An arginine on a helix of the target, an HNH domain-containing protein, lies between aromatic rings and acidic side chains of the starting antibody Fv. Around it, the site offers more arginines and a proline-rich loop.

Target sequence, possibly a single domain: MPFASTTIRDRRRAEVRRRDGDAPCALQITADCQALGGEIDYDARPPHPRSFTVDHIVSSDEALRLGWSQAEADALDNCQAACRQCNRAKSSGAKPVDPIRVSYVNPRFI

Starting Fv: VH: QVQLVQSGAEVKKPGASVKVSCKASGYTFTDYDIHWVRQAPGQGLEWMGYIIPGTDDPKYNEKFRGKATMTSDTSASTAYMELSSLRSDDTAVYYCARSSDDYLYFDYWGQGTTVTVSS VL: DIVMTQSPSTLSASVGDRVTITCKASQDIDNFLAWYQQKPGKAPKLLISDASTLQSGVPSRFSGSGSGTEFTLTISSLQPDDFATYFCQQEWDAPLTFGQGTKLEIK

Structure prediction before any mutation:
Amino acid sequence: MPFASTTIRDRRRAEVRRRDGDAPCALQITADCQALGGEIDYDARPPHPRSFTVDHIVSSDEALRLGWSQAEADALDNCQAACRQCNRAKSSGAKPVDPIRVSYVNPRFI
Amino acid sequence: QVQLVQSGAEVKKPGASVKVSCKASGYTFTDYDIHWVRQAPGQGLEWMGYIIPGTDDPKYNEKFRGKATMTSDTSASTAYMELSSLRSDDTAVYYCARSSDDYLYFDYWGQGTTVTVSS
Amino acid sequence: DIVMTQSPSTLSASVGDRVTITCKASQDIDNFLAWYQQKPGKAPKLLISDASTLQSGVPSRFSGSGSGTEFTLTISSLQPDDFATYFCQQEWDAPLTFGQGTKLEIK
């Protein structure tokens, strides 16, 4: 799990939605997501591929490699909205199918 | 160390109900979701739904809506599934299993509870 | 519902054989696929997640591959402990669905 606890993750989830509204997926890694313009179903839950997840901009593993504390990795400034499909793709090292079409691409993806 | 321990086998008559328990240990119960999966004799696996512990909002496979009722008791680290209006084709082994909220594959399973419905 | 179809339904093999089990999805599920091993009277055991990620404690002779609609589980050199039934499972969308199973028997 990328967050220190589910309590922290759930708080960040609420904070990201409050900060950004119903923003589209910030990752848009997959062709499916790009074709939908980053659509997130904010009321859906997993396994729905368009369900709302909270993504670490700098992944927890990468943050630890860079010497960040877990608290720094979990900070709201390091959190953004992503669809389930793209959040999973980022965790596996996937890169965007068309990176010019995404609003954000983590350069540390494999 | 993670363990899911289910209640014992049940023999029921048609029309009865049964409540199966699944007690979790070795991890923080509210950090993972609890799913229920059934396996009829000689058959494959069939997903029934899940509950997020501590919420009143289980999600069911449509096939089991009205048949199964999923609940949890976070103070006892225990999930429950009740099956109502039992029929002979409800005879199966019922498993509980856990997943994370984003990764819906099951890393730990209960030992299974055999429910036999015979007239 | 996403239908998962395994082949073959039964496979006879000898210790030392390389075996391959195939799982086909009725639609593109990306890499949202897990493999399980089940022995008689026991709960399934997770072997592989994300189509190819080997779970901790699972012997390295097990491997998974594929994405989209076609996936394989391979055992590179079959051992006596590997005779069991194998299931694939998609976690792309609800309802979660399993393949019908592949029974691996000693020849």

Antibody residues are marked HC (heavy chain) or LC (light chain) and numbered sequentially along each chain; unmarked residues belong to the target. All structures and binding outcomes here are computed, and none comes from an experiment.

## Design 1: LC F32S+L96F

LC F32 in CDR-L1 rests against R84, Q85 and that central arginine, R88, while LC L96 in CDR-L3 touches P47. The pair is predicted to diminish binding sharply. The model cannot place the variant reliably, so lost aromatic packing and crowding near P47 are both possible causes.

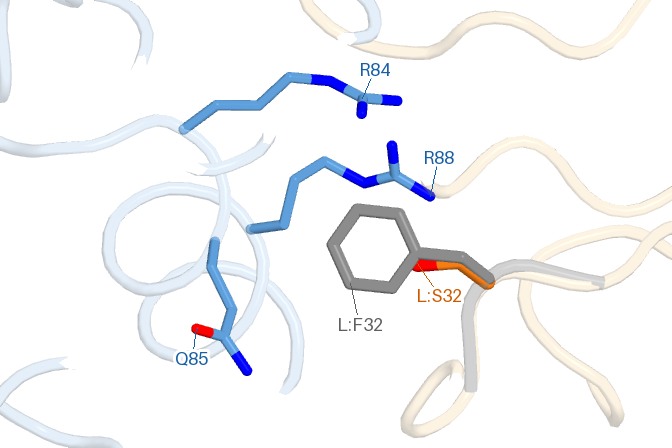
LC F32S is laid onto the earlier pose beside R84, Q85 and R88, with the old side chain gray, the new one orange and target residues blue. Throughout, dashed lines are the polar contacts of just the one model drawn; a bond that most other predictions lack is treated as absent in the text.

## Design 2: HC D31E + LC E91D

HC D31 in CDR-H1 hydrogen-bonds to T6, and LC E91 in CDR-L3 forms salt bridges with R84 and R88. This design is more likely to bind, by the model, and becomes the running best. The longer HC E31 also reaches S5 and the backbone of T6, while the shorter LC D91 keeps both bridges. The added reach may explain the gain, though neither mutation is tested alone.

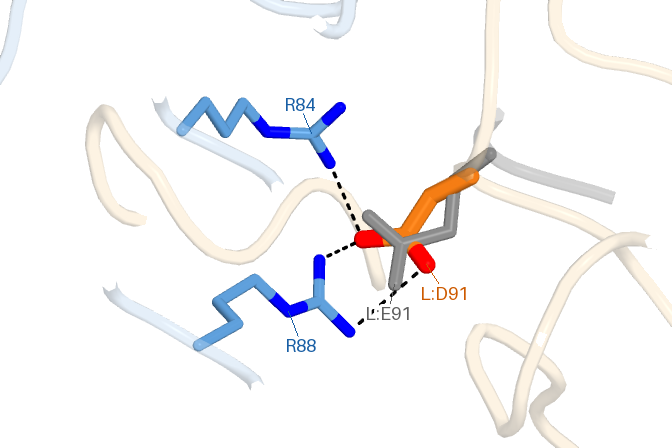
LC E91D is shown with R84 and R88.

## Design 3: HC K59E

In the running best, HC K59 of CDR-H2 only grazes R45. Reversing its charge is predicted to be neutral, so lysine stays. Glutamate does form a salt bridge with R45, but the cost of stripping water from both charges may cancel the attraction.

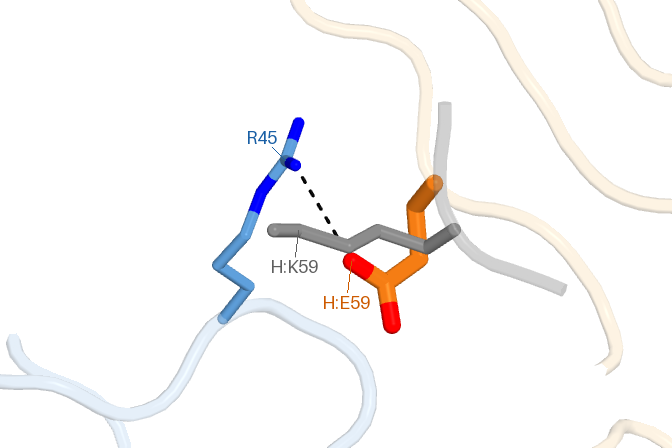
HC K59E appears beside R45.

## Design 4: LC F32Q+D93M

LC F32 lies against R84 and R88, and LC D93 in CDR-L3 touches P49. The combination is predicted to be deleterious and is dropped. Glutamine retains only R88, methionine still meets P49, and HC E31 loses its hydrogen bond to the T6 backbone. Either mutation could be responsible.

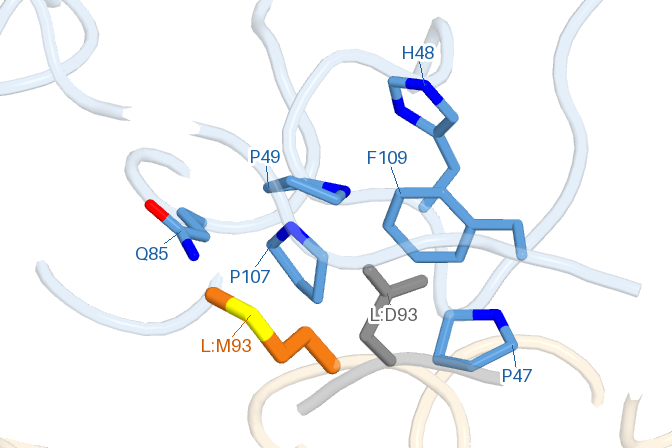
LC D93M is shown with target residues including P47, H48, P49 and Q85.

## Design 5: HC T30S

HC T30 in CDR-H1 makes only glancing contact with T6. Predicted binding is essentially unchanged, and threonine remains. Serine is just as peripheral, suggesting that the missing methyl group does little at the interface.

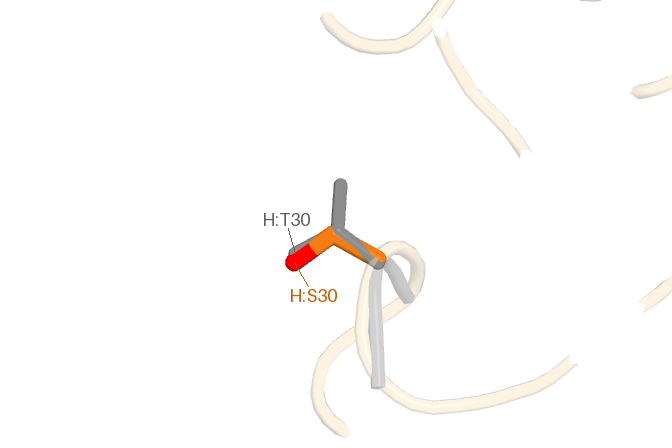
HC T30S is shown with no target residue near enough to draw.

## Design 6: LC W92E

LC W92 in CDR-L3 leans on P49 and Q85, and its backbone hydrogen-bonds to R84. By the model, the variant is about as likely to bind, and it is not kept. Glutamate preserves the backbone bond and adds a hydrogen bond to Q85, which may offset the lost ring packing and the nearby negative charge of target D32.

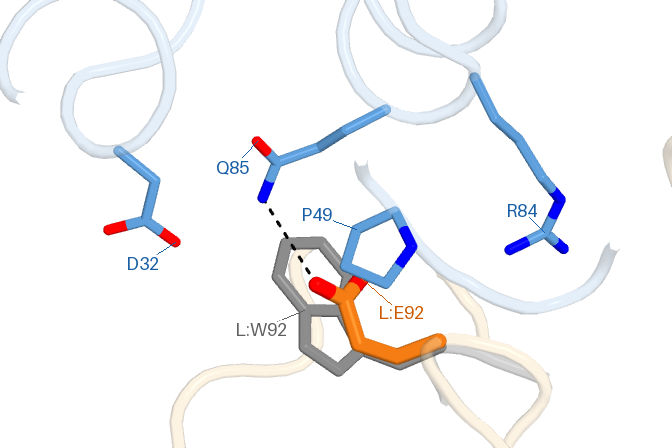
LC W92E appears with target residues D32, P49, R84 and Q85.

## Design 7: LC D50E

LC D50 in CDR-L2 forms a salt bridge with R88. Lengthening it is predicted to be neutral, leaving aspartate in place. Glutamate makes the same bridge, so the flexible arginine seems to accommodate either acid.

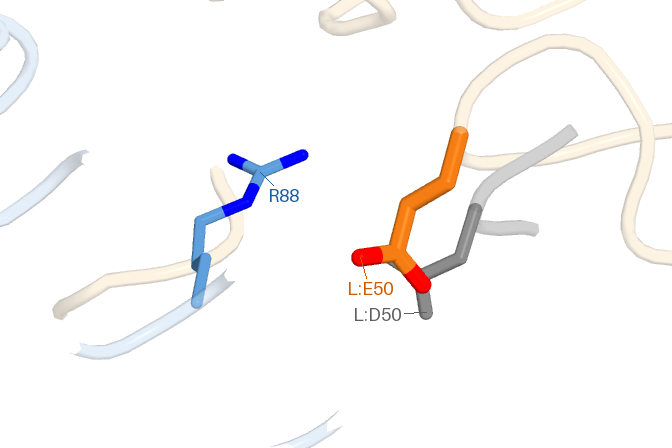
LC D50E is shown next to R88.

## Design 8: HC Y50K + LC D93F

HC Y50 in CDR-H2 hydrogen-bonds to R45 and the backbone of P46, while LC D93 touches P49. The model finds this design much less likely to bind, and it is discarded. No dependable structure emerges. Lysine might repel R45, or the rigid phenylalanine might fit poorly against the loop.

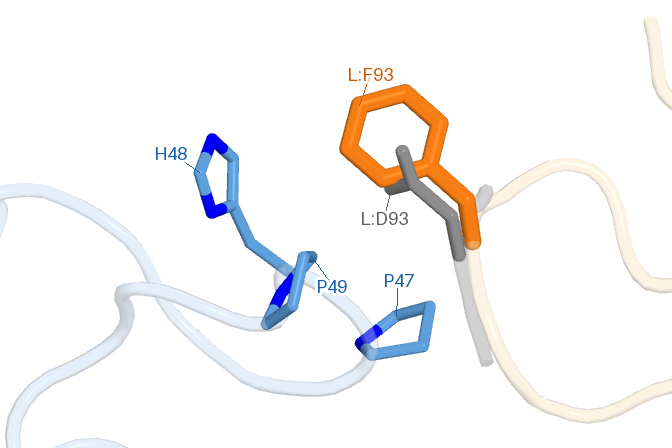
LC D93F is shown with P47, H48 and P49.

## Design 9: HC Y50A + LC A94L

Here HC Y50, the partner of R45 and P46, changes along with LC A94, a CDR-L3 residue touching P47. A large loss of binding is predicted, so the running best stands. The complex is too uncertain to read contacts from, but alanine cannot make tyrosine's side-chain hydrogen bonds, and leucine may crowd P47.

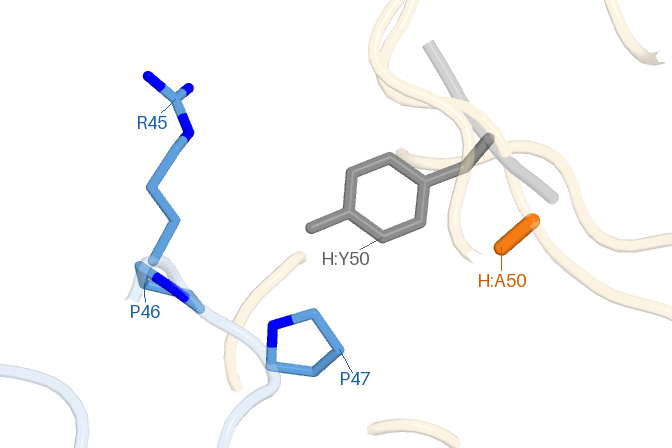
HC Y50A appears with R45, P46 and P47.

## Design 10: HC D33W+L104F

HC D33 in CDR-H1 has no consistent target contact, whereas HC L104 in CDR-H3 sits against P46 and P47. Together the mutations are predicted to boost binding, and both are carried forward.

Tryptophan now reaches P46, and phenylalanine covers both prolines. Elsewhere, HC D102 gains a salt bridge with R84 and LC L96 loses touch with P47. Aromatic faces stack well against proline rings, a plausible reason for the gain, although the two contributions cannot be separated.

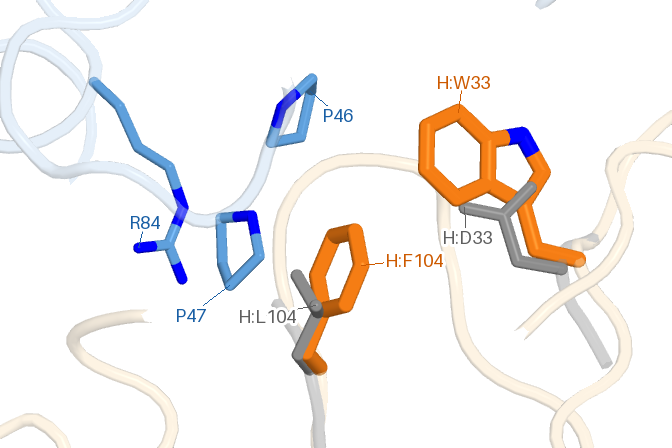
HC D33W+L104F is shown with P46, P47 and R84.

## Design 11: HC D101W + LC A94W

HC D101 in CDR-H3 forms a salt bridge with R9 but lies near the like-charged D10, and LC A94 touches P47. The two tryptophans are predicted to be strongly deleterious, and neither is retained. Without a trustworthy structure the cause is unclear. Both designs that enlarge LC A94 fare badly, hinting at limited room, but each carries a second mutation.

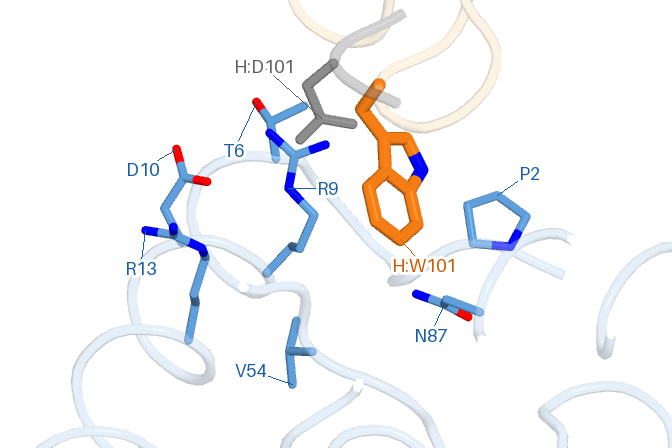
HC D101W is shown among target residues including T6, R9, D10 and R13.

## Design 12: HC P58E + LC F32H

HC P58 in CDR-H2 hydrogen-bonds to R45 through its backbone, and LC F32 contacts R84 and R88. The predicted effect is neutral, and the running best is unchanged. The backbone bond survives, as expected of a contact that needs no particular side chain. Histidine keeps R88 but not R84, and LC D30 loses its hydrogen bond to Q85. Since glutamine also gave up R84, that loss alone probably does not explain design 4.

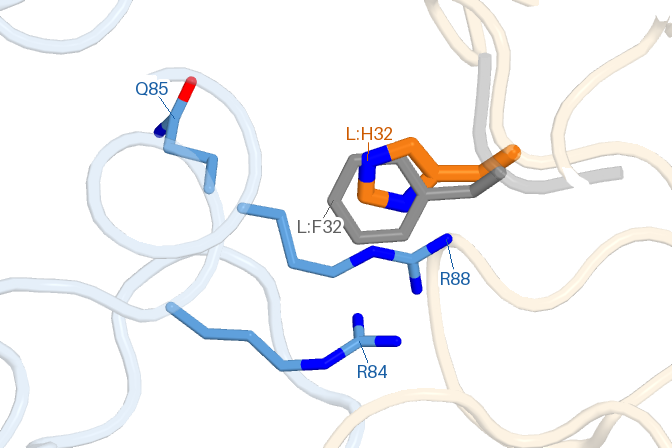
LC F32H appears beside R84, Q85 and R88.

## Design 13: LC W92F

LC W92 still rests on P49 and Q85, with its backbone bonded to R84. Phenylalanine is predicted to be beneficial and joins the running best. It preserves all these contacts, while LC L96 regains P47 and LC D93 loses a contact with H48. The smaller ring may let CDR-L3 settle more comfortably while supplying packing that glutamate lacked, though the contacts give no clear explanation.

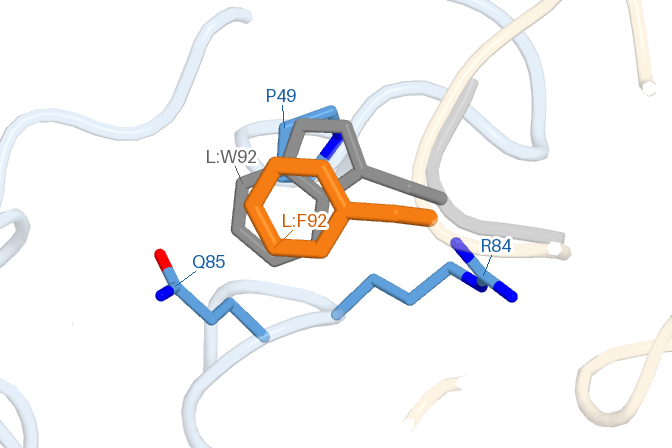
LC W92F is shown with P49, R84 and Q85.

## Design 14: HC D101Y

HC D101, the salt-bridge partner of R9, now changes alone. The model makes this variant more likely to bind, and it becomes the running best. Tyrosine lies against T6 and R9, the backbone of HC E31 gains a hydrogen bond to T6, and LC D30 settles against Q85. This packing apparently outweighs the lost ion pair. The position can therefore take a ring, so design 11 may reflect tryptophan's greater bulk or the accompanying LC A94W.

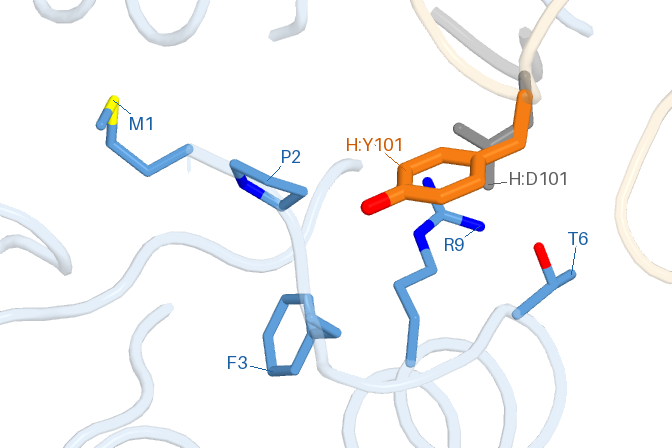
HC D101Y is shown with M1, P2, F3, T6 and R9.

## Design 15: LC L96Y

LC L96 contacts P47 in the running best. Tyrosine is predicted to diminish binding greatly, so leucine stays. No reliable bound arrangement is found, but the larger, rigid side chain probably lacks room near P47. The same crowding could apply to phenylalanine in design 1.

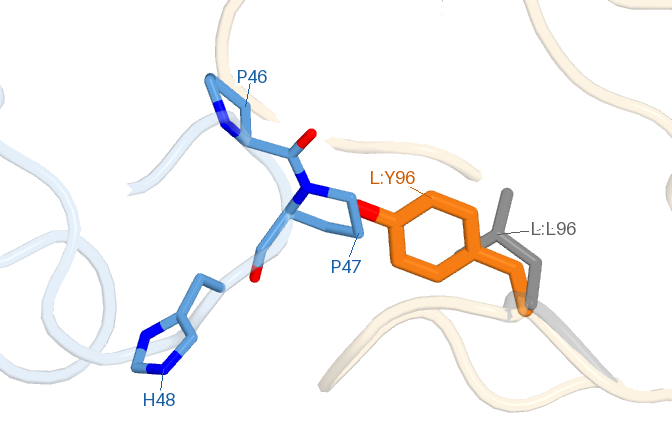
LC L96Y is laid onto the earlier pose beside P46, P47 and H48.

## The final design and what the target favors

The overall best is design 14, carrying HC D31E+D33W+D101Y+L104F and LC E91D+W92F. By the model, it is far more likely to bind than the starting Fv, and its interface is predicted with confidence.

Final Fv: VH: QVQLVQSGAEVKKPGASVKVSCKASGYTFTEYWIHWVRQAPGQGLEWMGYIIPGTDDPKYNEKFRGKATMTSDTSASTAYMELSSLRSDDTAVYYCARSSYDYFYFDYWGQGTTVTVSS VL: DIVMTQSPSTLSASVGDRVTITCKASQDIDNFLAWYQQKPGKAPKLLISDASTLQSGVPSRFSGSGSGTEFTLTISSLQPDDFATYFCQQDFDAPLTFGQGTKLEIK

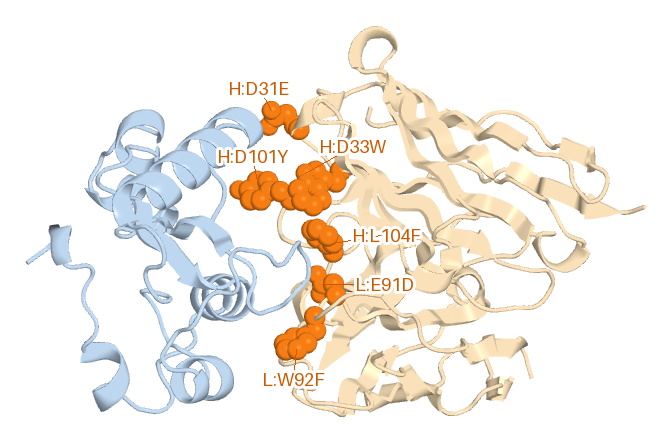
The whole final complex shows the target in pale blue, the antibody in pale orange and the mutated side chains as orange spheres.

Around R84 and R88, the predictions favor acids flanked by rings. LC D91 pairs with both arginines, either acid serves at LC position 50, and the HC D102 backbone adds hydrogen bonds. LC F32 and HC Y103 supply the aromatic packing.

Along the proline-rich loop, they favor HC W33 and HC F104 together over P46 and P47, with LC F92 against P49. HC Y50 holds the P46 backbone, and HC D57 pairs with R45. Near T6 and R9, the preferred design uses glutamate at HC position 31 for hydrogen bonding and tyrosine at HC position 101 for packing.

The predictions argue most directly against a bulky ring at LC position 96. With less certainty, because those mutations come in pairs, they also discourage enlarging LC A94, replacing HC Y50 or removing the ring at LC position 32. Nor do they reward every salt bridge: another acid beside R45 brings no predicted gain, and beside R9 tyrosine is favored over aspartate.